The target is phenylacetate-coenzyme A ligase from a Candidatus Competibacteraceae bacterium, possibly just one domain of it.

Target sequence: MLIVRGVNVFPTQVEEQIMRIAQLSGIYQIHLSREGHMDNVEVHCELQPNVSGQLSASELQQLMKELQHHIKTNVGISTQVKVFESFALPRTLTGKSRRVFDERPKQT

Starting minibinder: NISLEDIAQAYIESFILFGLVDSFDLKKRLMLKIDELLLMAQEKAGGASENELAKIIKNYHQEHREKFKKITNILREMVRKANERQAQ

Structure prediction before any mutation:
């Protein structure tokens, strides 16, 4: 469970929104950072091989906006989205891959 | 007997099907299959890196683009028919 701007976020909620988009592979990362007192969330996702290299800049922008909207509506947070070509995101071939990269300062 | 090209084809077909199905259970099962196919490809290619595997799969997709267009249509129809049977 992640806490972002006072909202409880489970990474699987973000995953579910990614999986609803046919052009995406389901491979993703969630990057958390803080600028001043504001949390920033950047979701990295990847095109599936069948689509990679075949989308225009306008189509990529539409895909980004679609995912941003779904996450805002269904998870409750505003995010930035980056869409990568197929195989651009690292993965662990044993099925163990790190999905969350939290660079926010710890508050003990 | 299974060639690296056979694995690449199954990998790409699994992603096409992933995009066509609506069930999260089916999508999760397809992701497990995709992970297994990547492990098979790595083993078949003598421990190839992720970048090397990506290049192999991407080249195979590009070399067979027309075939995958036909496969996409076939898989789309199969999913449509399967959905009709569940609704009856």
């Amino acid at each position: 469970m992640l806490i972002v701007r006072g909202v409880n976020v489970f990474p699987t909620q973000v995953e579910e929104q990614i999986m609803r988009i046919a052009q995406l592979s389901g491979i993703y990362q969630i990057h958390l950072s803080r600028e001043g007192h504001m949390d920033n969330v950047e979701v990295h996702c990847e095109l599936q091989p069948n689509v990679s290299g075949q989308l225009s800049a306008s189509e990529l922008q539409q895909l980004m906006k679609e995912l941003q909207h779904h996450i805002k509506t269904n998870v409750g947070i505003s995010t930035q989205v980056k869409v990568f070509e197929s195989f651009a995101l690292p993965r662990t071939l044993t099925g163990k891959s790190r999905r969350v990269f939290d660079e926010r300062p710890k508050q003990t | 007997n299974i060639s690296l090209e056979d694995i690449a084809q199954a990998y790409i077909e699994s992603f096409i099907l992933f995009g066509l199905v609506d069930s999260f259970d089916l999508k999760k099962r397809l992701m497990l299959k995709i992970d297994e196919l990547l492990l098979m490809a790595q083993e078949k290619a003598g421990g190839a890196s992720e970048n090397e595997l990506a290049k192999i799969i991407k080249n195979y997709h590009q070399e067979h683009r027309e075939k995958f267009k036909k496969i996409t249509n076939i898989l789309r129809e199969m999913v449509r028919k399967a959905n009709e049977r569940q609704a009856q």

Nothing here was measured in the lab: all structures and binding effects are computational predictions.

## Variant 1: Tyr11Arg + Thr72Tyr

The first reference was the starting design. Tyr11, on the binder's first helix, rested against target Pro49 and Phe87, while Thr72, on its third, grazed target Asn50. With both swapped, predicted affinity was much lower. No reliable binding pose emerged, but a charged arginine was probably a poor substitute for a ring against two nonpolar residues.

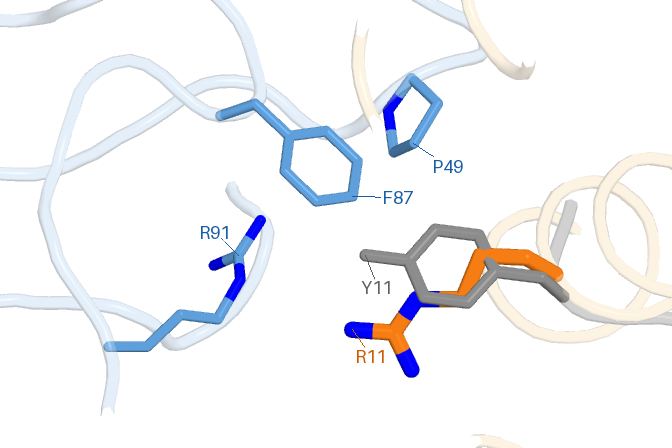
Tyr11Arg overlaid on the earlier pose near target Pro49, Phe87 and Arg91, with the old side chain gray, the new one orange and target residues blue. Only one of the repeated predictions is pictured each time, with dashes for its possible hydrogen bonds; some don't hold up in repeat predictions, and the text doesn't count them.

## Variant 2: Lys27Met + His61Thr

Lys27, on the second helix, lay against target Met19 and hydrogen-bonded to its backbone. His61, on the third, touched target Asn50. The variant was predicted to bind far more weakly, and its placement was uncertain. Methionine cannot donate lysine's side-chain hydrogen bond and threonine has less reach than histidine, so either swap could have contributed.

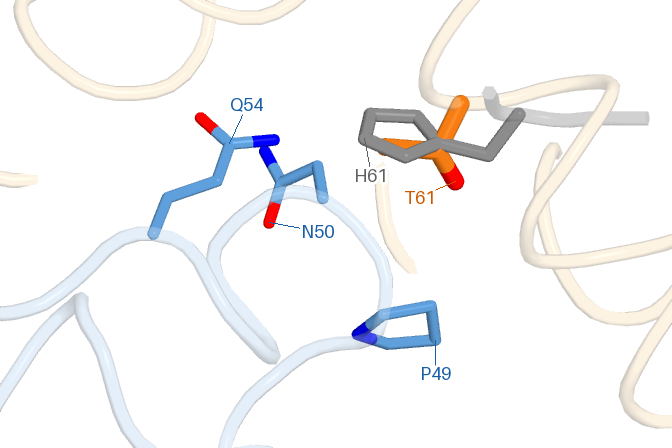
His61Thr near target Pro49, Asn50 and Gln54.

## Variant 3: Tyr11Gln + Leu39Ile

Here Tyr11 gave up its ring beside target Pro49 and Phe87, and second-helix Leu39, which touched target Leu93, became its isomer. Predicted affinity was lower, again without a dependable pose. Two polar replacements for Tyr11 had now fared poorly, suggesting that the ring mattered, though neither was tested alone.

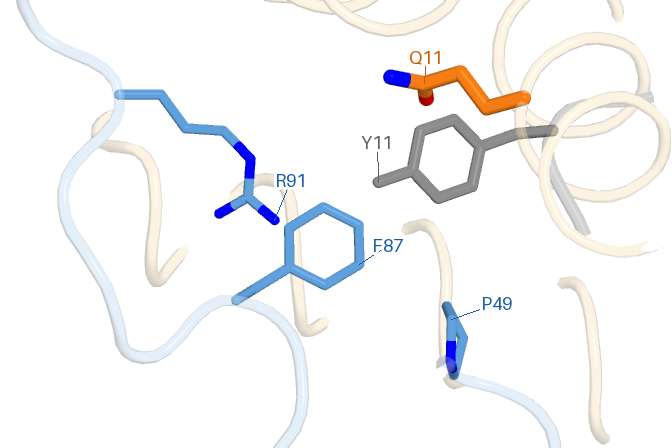
Tyr11Gln near target Pro49, Phe87 and Arg91.

## Variant 4: Glu50Lys + Ala54Glu

Both positions lie on the third helix. Glu50 contacted target Arg91 and hydrogen-bonded to its backbone, and Ala54 sat against target Phe87. The pair was predicted to be damaging. The model could not settle on a pose, but lysine may have been repelled by the arginine, and glutamate may have suited the aromatic surface poorly.

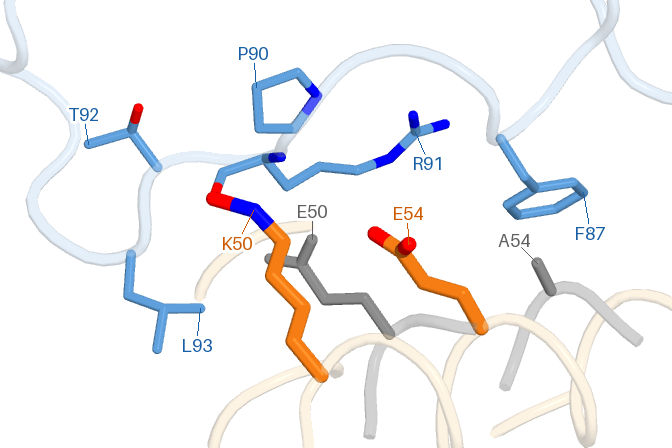
Glu50Lys + Ala54Glu beside target Phe87 and the Pro90 to Leu93 stretch.

## Variant 5: Gln42Phe + His61Tyr

Gln42, on the second helix, leaned on target Leu93, and His61 on target Asn50. Predicted affinity was higher with the two swaps, and this variant became the reference.

The binder shifted on the target. Tyr61 packed against target Pro49 and Phe87 and hydrogen-bonded to the Pro49 backbone, while Phe42 only brushed target Arg91. Binder Asp35 reached target Leu93, and binder Lys27 lost its hydrogen bond. Tyrosine, offering both a nonpolar face and a hydroxyl, seemed the likelier contributor, although the swaps were not separated.

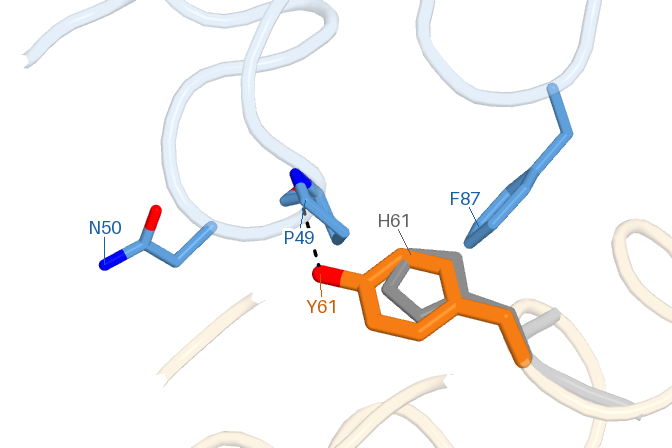
His61Tyr with target Pro49, Asn50 and Phe87, the old binder overlaid on the new pose.

## Variant 6: Leu39Phe + Glu50Asp

Leu39 still touched target Leu93. In the shifted pose, Glu50 lay along target Pro90, Arg91 and Thr92, with a backbone hydrogen bond to Arg91 and a salt bridge to target Arg98. This variant was predicted to bind more weakly.

Phe39 kept the leucine's contact, but Asp50 lost both polar links, and binder Asp35 let go of target Leu93 and Thr94. A looser hold on this loop may explain the decline.

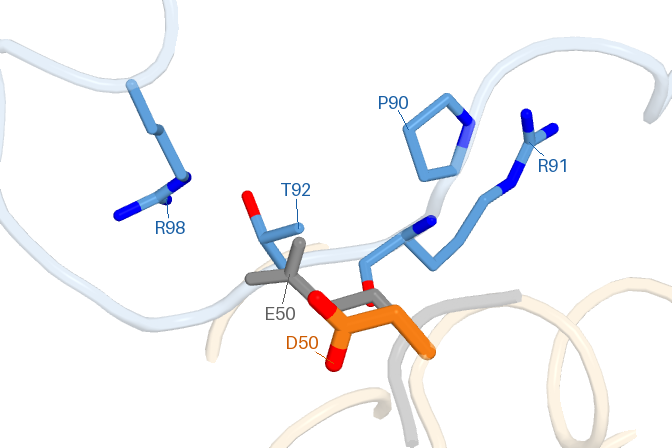
Glu50Asp near target Pro90, Arg91, Thr92 and Arg98.

## Variant 7: Glu50Arg + Ala54Glu

Glu50 was paired with target Arg98, and both it and Ala54 touched target Arg91. Swapping them left predicted affinity much lower, with no trustworthy pose. A positive charge near two arginines was a plausible cause. However, both variants that made position 50 basic also carried Ala54Glu, so the effects could not be untangled.

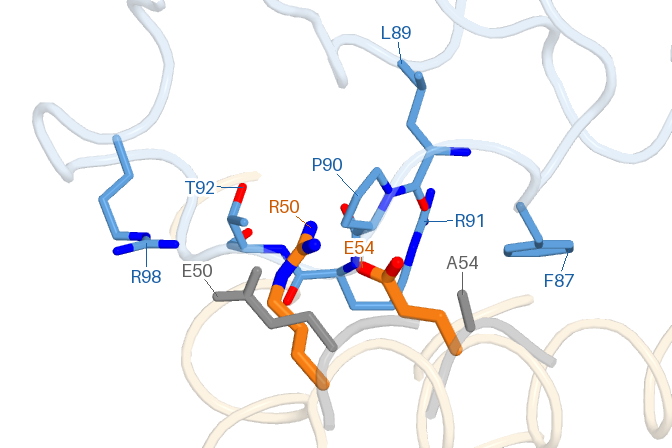
Glu50Arg + Ala54Glu overlaid on the earlier pose, near target Phe87, Arg91 and Arg98.

## Variant 8: Phe24Asp + Ala54Gly

Phe24, on the second helix, covered target Met19 and Arg20, while Ala54 met target Arg91. These swaps were predicted to be damaging.

Asp24 found no lasting partner, Gly54 hardly reached Arg91, and binder Phe18 and Lys27 also lost contacts. Both swaps removed nonpolar surface, which probably cost packing, and glycine tends to destabilize helices.

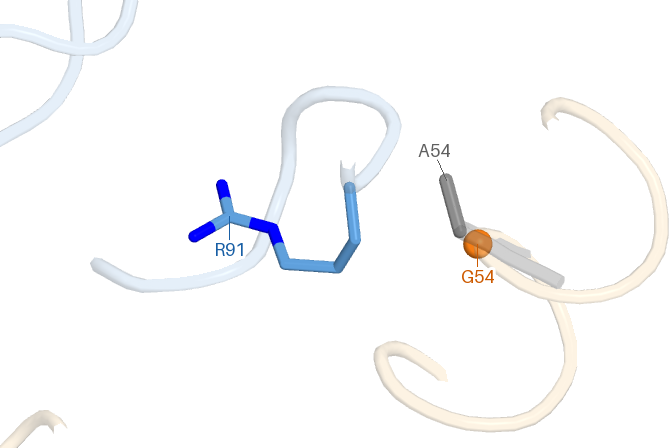
Ala54Gly beside target Arg91, the old binder overlaid on the new pose.

## Variant 9: Gly19Ser + Tyr61Arg

Gly19, on the first helix, skimmed target Ala22 and Gln48. Tyr61 held target Pro49 and Phe87. The variant was predicted to bind much more weakly and could not be placed with confidence. Losing the tyrosine's fitted ring and hydrogen bond seemed a likelier cause than adding a small serine.

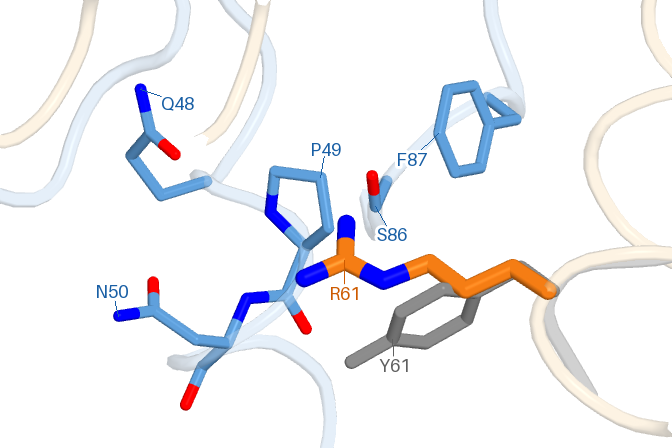
Tyr61Arg overlaid on the earlier pose, near target Pro49, Asn50 and Phe87.

## Variant 10: Phe15Leu + Leu38Glu

First-helix Phe15 touched target Ser25, Ile27 and Pro49, with a backbone hydrogen bond to target Gln48. Second-helix Leu38 lay along target Arg91, Thr92 and Leu93. The combination was predicted to be advantageous and became the new reference.

Leu15 kept the hydrogen bond and nestled among target Ile27, Pro49 and Phe87. Glu38 formed a salt bridge with target Arg91, and binder Lys28 gained another with target Glu16, although binder Asp35 lost its hold on target Leu93 and Thr94. Better charge pairing, a better nonpolar fit or both may have helped.

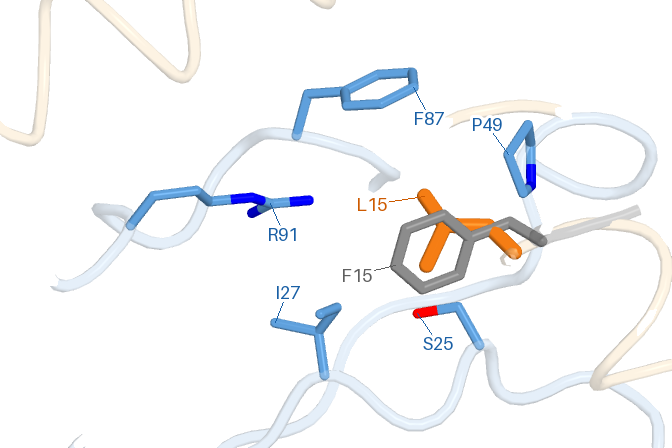
Phe15Leu among target Ser25, Ile27, Pro49 and Phe87.

## Variant 11: Met31Arg + Tyr61Val

Met31, on the second helix, packed against target Glu15, Gly26 and Tyr28, and Tyr61 against target Pro49 and Phe87. Predicted affinity came out far lower.

The binder moved. Arg31 hydrogen-bonded to the backbone of target Ser25 but sat near the like charge of target Arg91, and Val61 barely reached target Asn50. Repulsion and the missing tyrosine were both plausible costs.

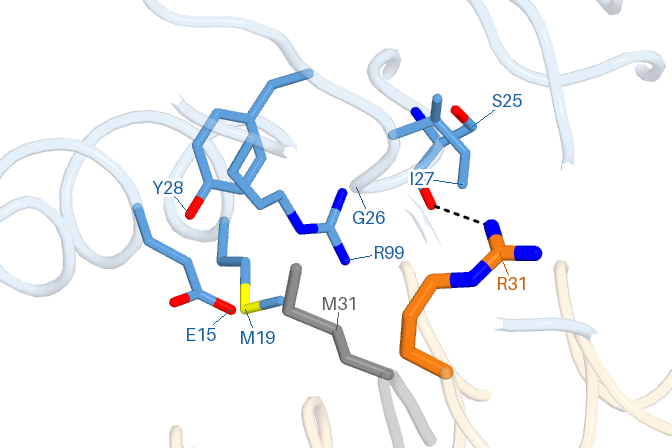
Met31Arg near target Glu15, Ser25, Gly26, Ile27 and Tyr28.

## Variant 12: Phe18Leu + Arg76Leu

Phe18, on the first helix, lay over target Ser25 and Gly26. Arg76, on the third, just reached target Asn50. With leucine at both positions, the design was predicted to bind more weakly.

Leu18 made only glancing contacts and Leu76 none that lasted. Despite some new contacts elsewhere, a flat ring may have covered this serine-glycine stretch better than a branched chain.

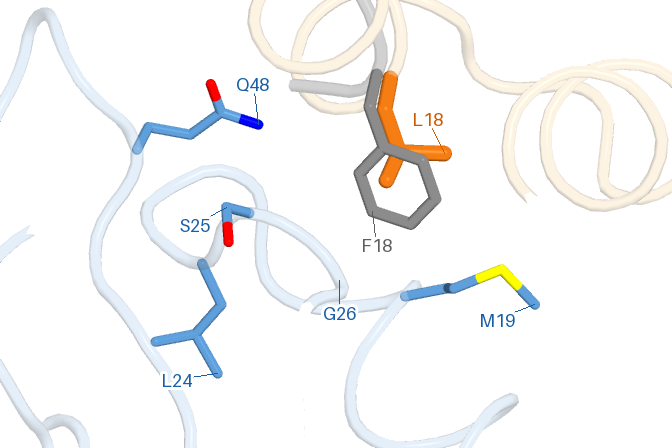
Phe18Leu beside target Ser25, Gly26 and Gln48.

## Variant 13: Glu38Thr + Leu53Asp

Glu38 held its salt bridge to target Arg91, which third-helix Leu53 only grazed. The swaps lowered predicted affinity.

Thr38 still touched the arginine but could not pair with its charge, and Asp53 supplied no replacement bridge. Binder Glu50 also lost its contacts with Arg91. The acid appeared more useful at position 38 than at 53.

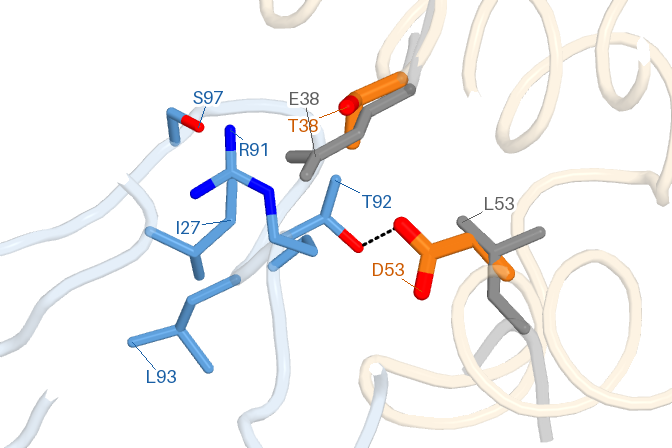
Glu38Thr + Leu53Asp near target Arg91, Thr92 and Leu93.

## Variant 14: Leu53Ala + Lys58Leu

On the third helix, Leu53 brushed target Arg91 and Lys58 lay against target Phe87. This pair was predicted to be severely damaging.

Leu58 kept the Phe87 contact, while Ala53 had no stable partner. Binder Ile12 came away from Phe87, and binder Glu50 lost its backbone bond to Arg91. These modest changes did not explain so large a drop.

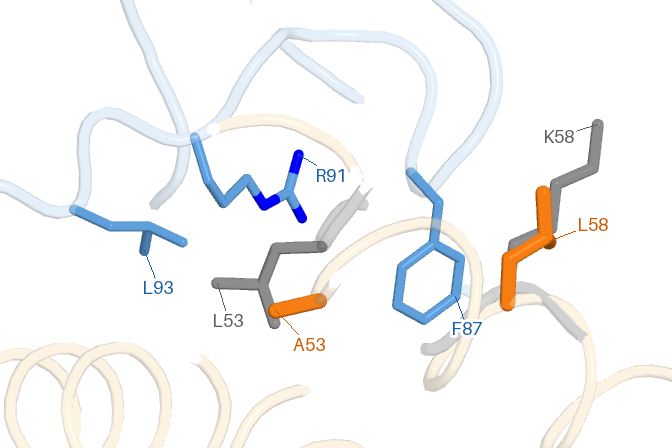
Leu53Ala + Lys58Leu near target Phe87, Arg91 and Leu93.

## Variant 15: Ala54Leu + Asn83Gln

Ala54 was by now only lightly touching target Phe87, Leu89 and Arg91. Asn83, further along the third helix, had no steady partner. The variant was predicted to bind more tightly and took over as the reference.

Leu54 packed against both Phe87 and Arg91, while Gln83 stayed clear of the target. Filling that gap probably outweighed the loss of binder Glu38's packing on Arg91 and binder Glu50's backbone bond to it.

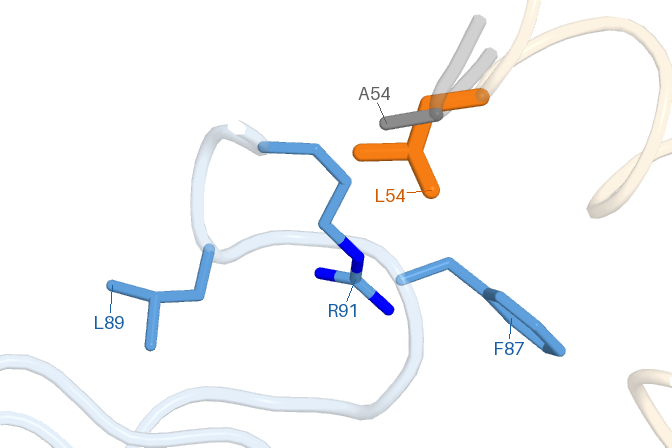
Ala54Leu with target Phe87, Leu89 and Arg91.

## Variant 16: Ile12Asp + Asp35Phe

First-helix Ile12 rested on target Phe87, and second-helix Asp35 formed a salt bridge with target Arg99. Predicted affinity was far lower, and no convincing pose remained. Both swaps looked like chemical mismatches, one putting charge against an aromatic ring and the other taking away an arginine's acidic partner.

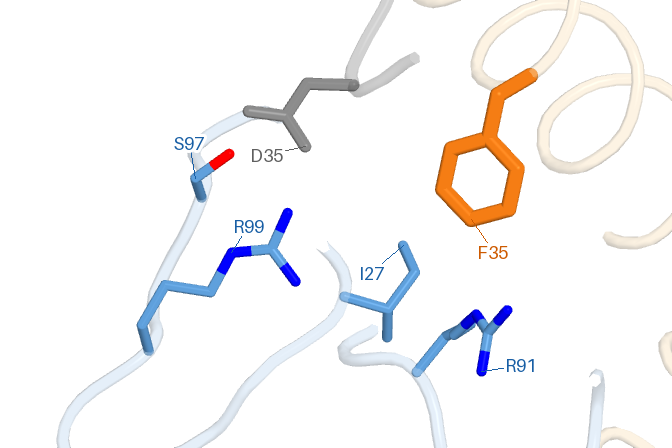
Asp35Phe overlaid on the earlier pose, near target Arg91, Ser97 and Arg99.

## Variant 17: Gly19Ser + Met31Leu

Gly19 sat loosely by target Ala22, Leu24 and Gln48, while Met31 touched target Glu15, Gly26 and Tyr28. The swaps were predicted to be tolerated, with about the same affinity, and the reference was retained.

Ser19 packed against Gln48, and Leu31 kept Glu15 and Gly26 but not Tyr28. Small gains and losses may have cancelled. Serine's acceptance here also pointed to Tyr61Arg as the main problem in variant 9.

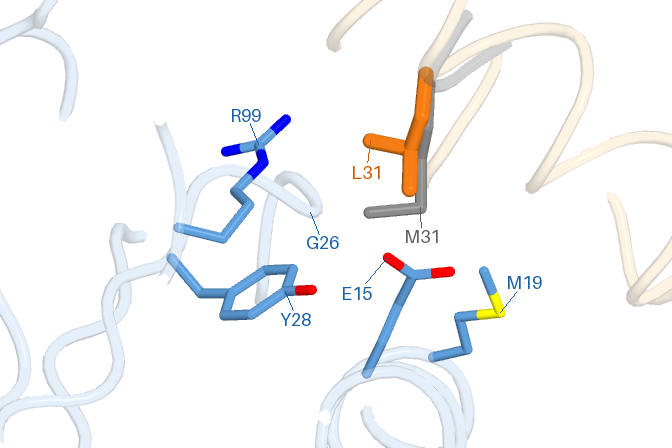
Met31Leu near target Glu15, Gly26 and Tyr28.

## Variant 18: Gly19Ser + Leu54Ala

The same swap beside target Gln48 was now combined with a return to alanine at position 54, where leucine had pressed on target Phe87 and Arg91. Predicted affinity was lower.

Ser19 again met Gln48, but Ala54 only skimmed the target, and binder Met31 lost target Glu15 and Tyr28. Renewed contacts from binder Glu38 and Glu50 evidently did not compensate. This supported the view that Leu54 drove the gain in variant 15.

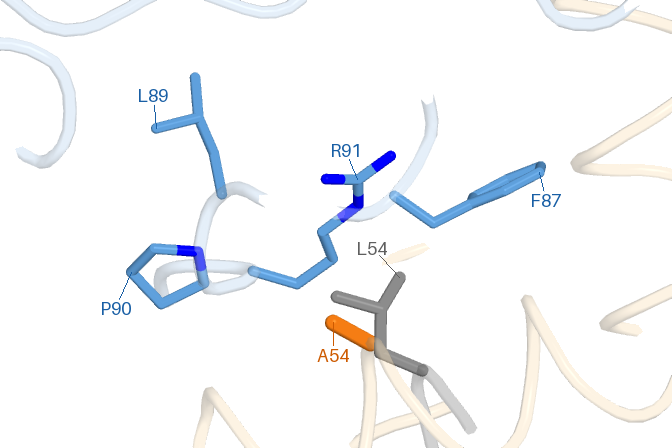
Leu54Ala near target Phe87, Leu89, Pro90 and Arg91.

## Variant 19: Gly19Ser + Glu50Ser

Gly19 had only faint contacts around target Gln48. Glu50, no longer paired with target Arg98, lay along target Arg91, Thr92 and Leu93 and hydrogen-bonded to the Leu93 backbone. With two serines, the binder was predicted to bind more tightly, and it became the reference.

Ser19 packed on Gln48, and Ser50 hydrogen-bonded to the Arg91 backbone. Binder Glu38 regained its packing on Arg91, binder Met31 reached target Met19, and binder Tyr61 added a hydrogen bond to target Asn50. Since Ser19 had brought no gain in its other pairings, Ser50 may have contributed more, perhaps by bonding to the loop without crowding it.

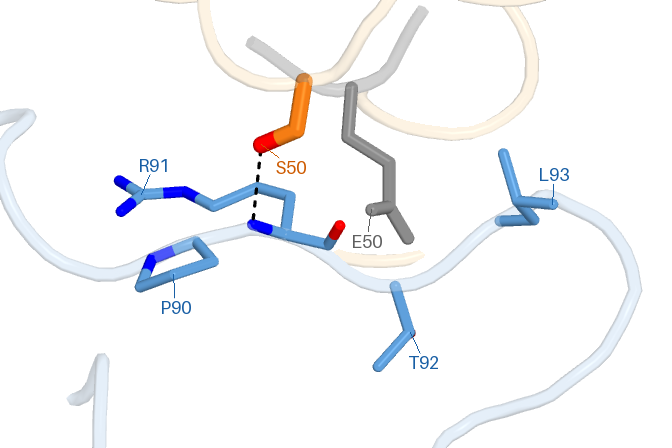
Glu50Ser beside target Pro90, Arg91, Thr92 and Leu93.

## What this target wants

Variant 19 was the best design overall, with a confidently modelled interface and a much higher predicted affinity than the start. It carried Phe15Leu + Gly19Ser + Leu38Glu + Gln42Phe + Glu50Ser + Ala54Leu + His61Tyr + Asn83Gln.

Final sequence: NISLEDIAQAYIESLILFSLVDSFDLKKRLMLKIDELELMAFEKAGGASSNELLKIIKNYYQEHREKFKKITNILREMVRKAQERQAQ

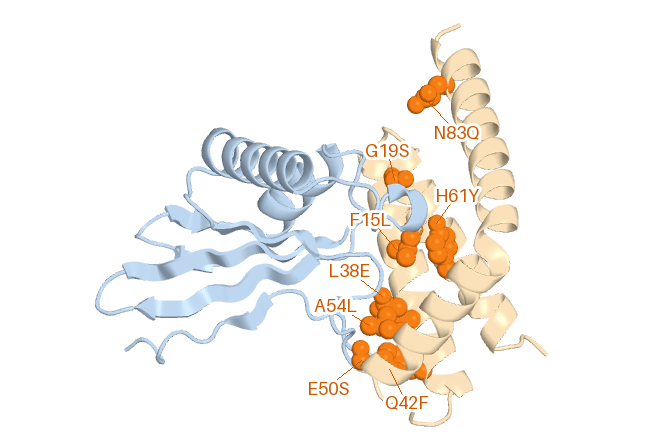
The final complex, with the target pale blue, the binder pale orange and side chains that differ from the start as orange spheres.

The predictions favored nonpolar packing around target Pro49 and Phe87, supplied by binder Ile12, Leu15, Leu54, Ile57 and Tyr61, with Lys58 alongside. Tyrosine suited position 61, where it both packed and hydrogen-bonded. Binder Phe18, Phe24 and Met31 covered the surface around target Met19 and Gly26, and leucine was tolerated at 31.

Around target Arg91 and Arg99, the predictions favored acids at binder positions 38 and 35, with Tyr11 and Ser50 hydrogen-bonding to Arg91 and Phe42 resting against it. Binder Lys28 supplied the opposite charge for target Glu16, and a small serine at 19 fitted beside target Gln48.

Because every variant carried two swaps, individual effects remain inferences. Still, the predictions argued against positive charge at binder positions 31 and 50, acids at 12, 24 and 54, shrinking Leu54, and removing the rings at 11, 18, 24 and 61.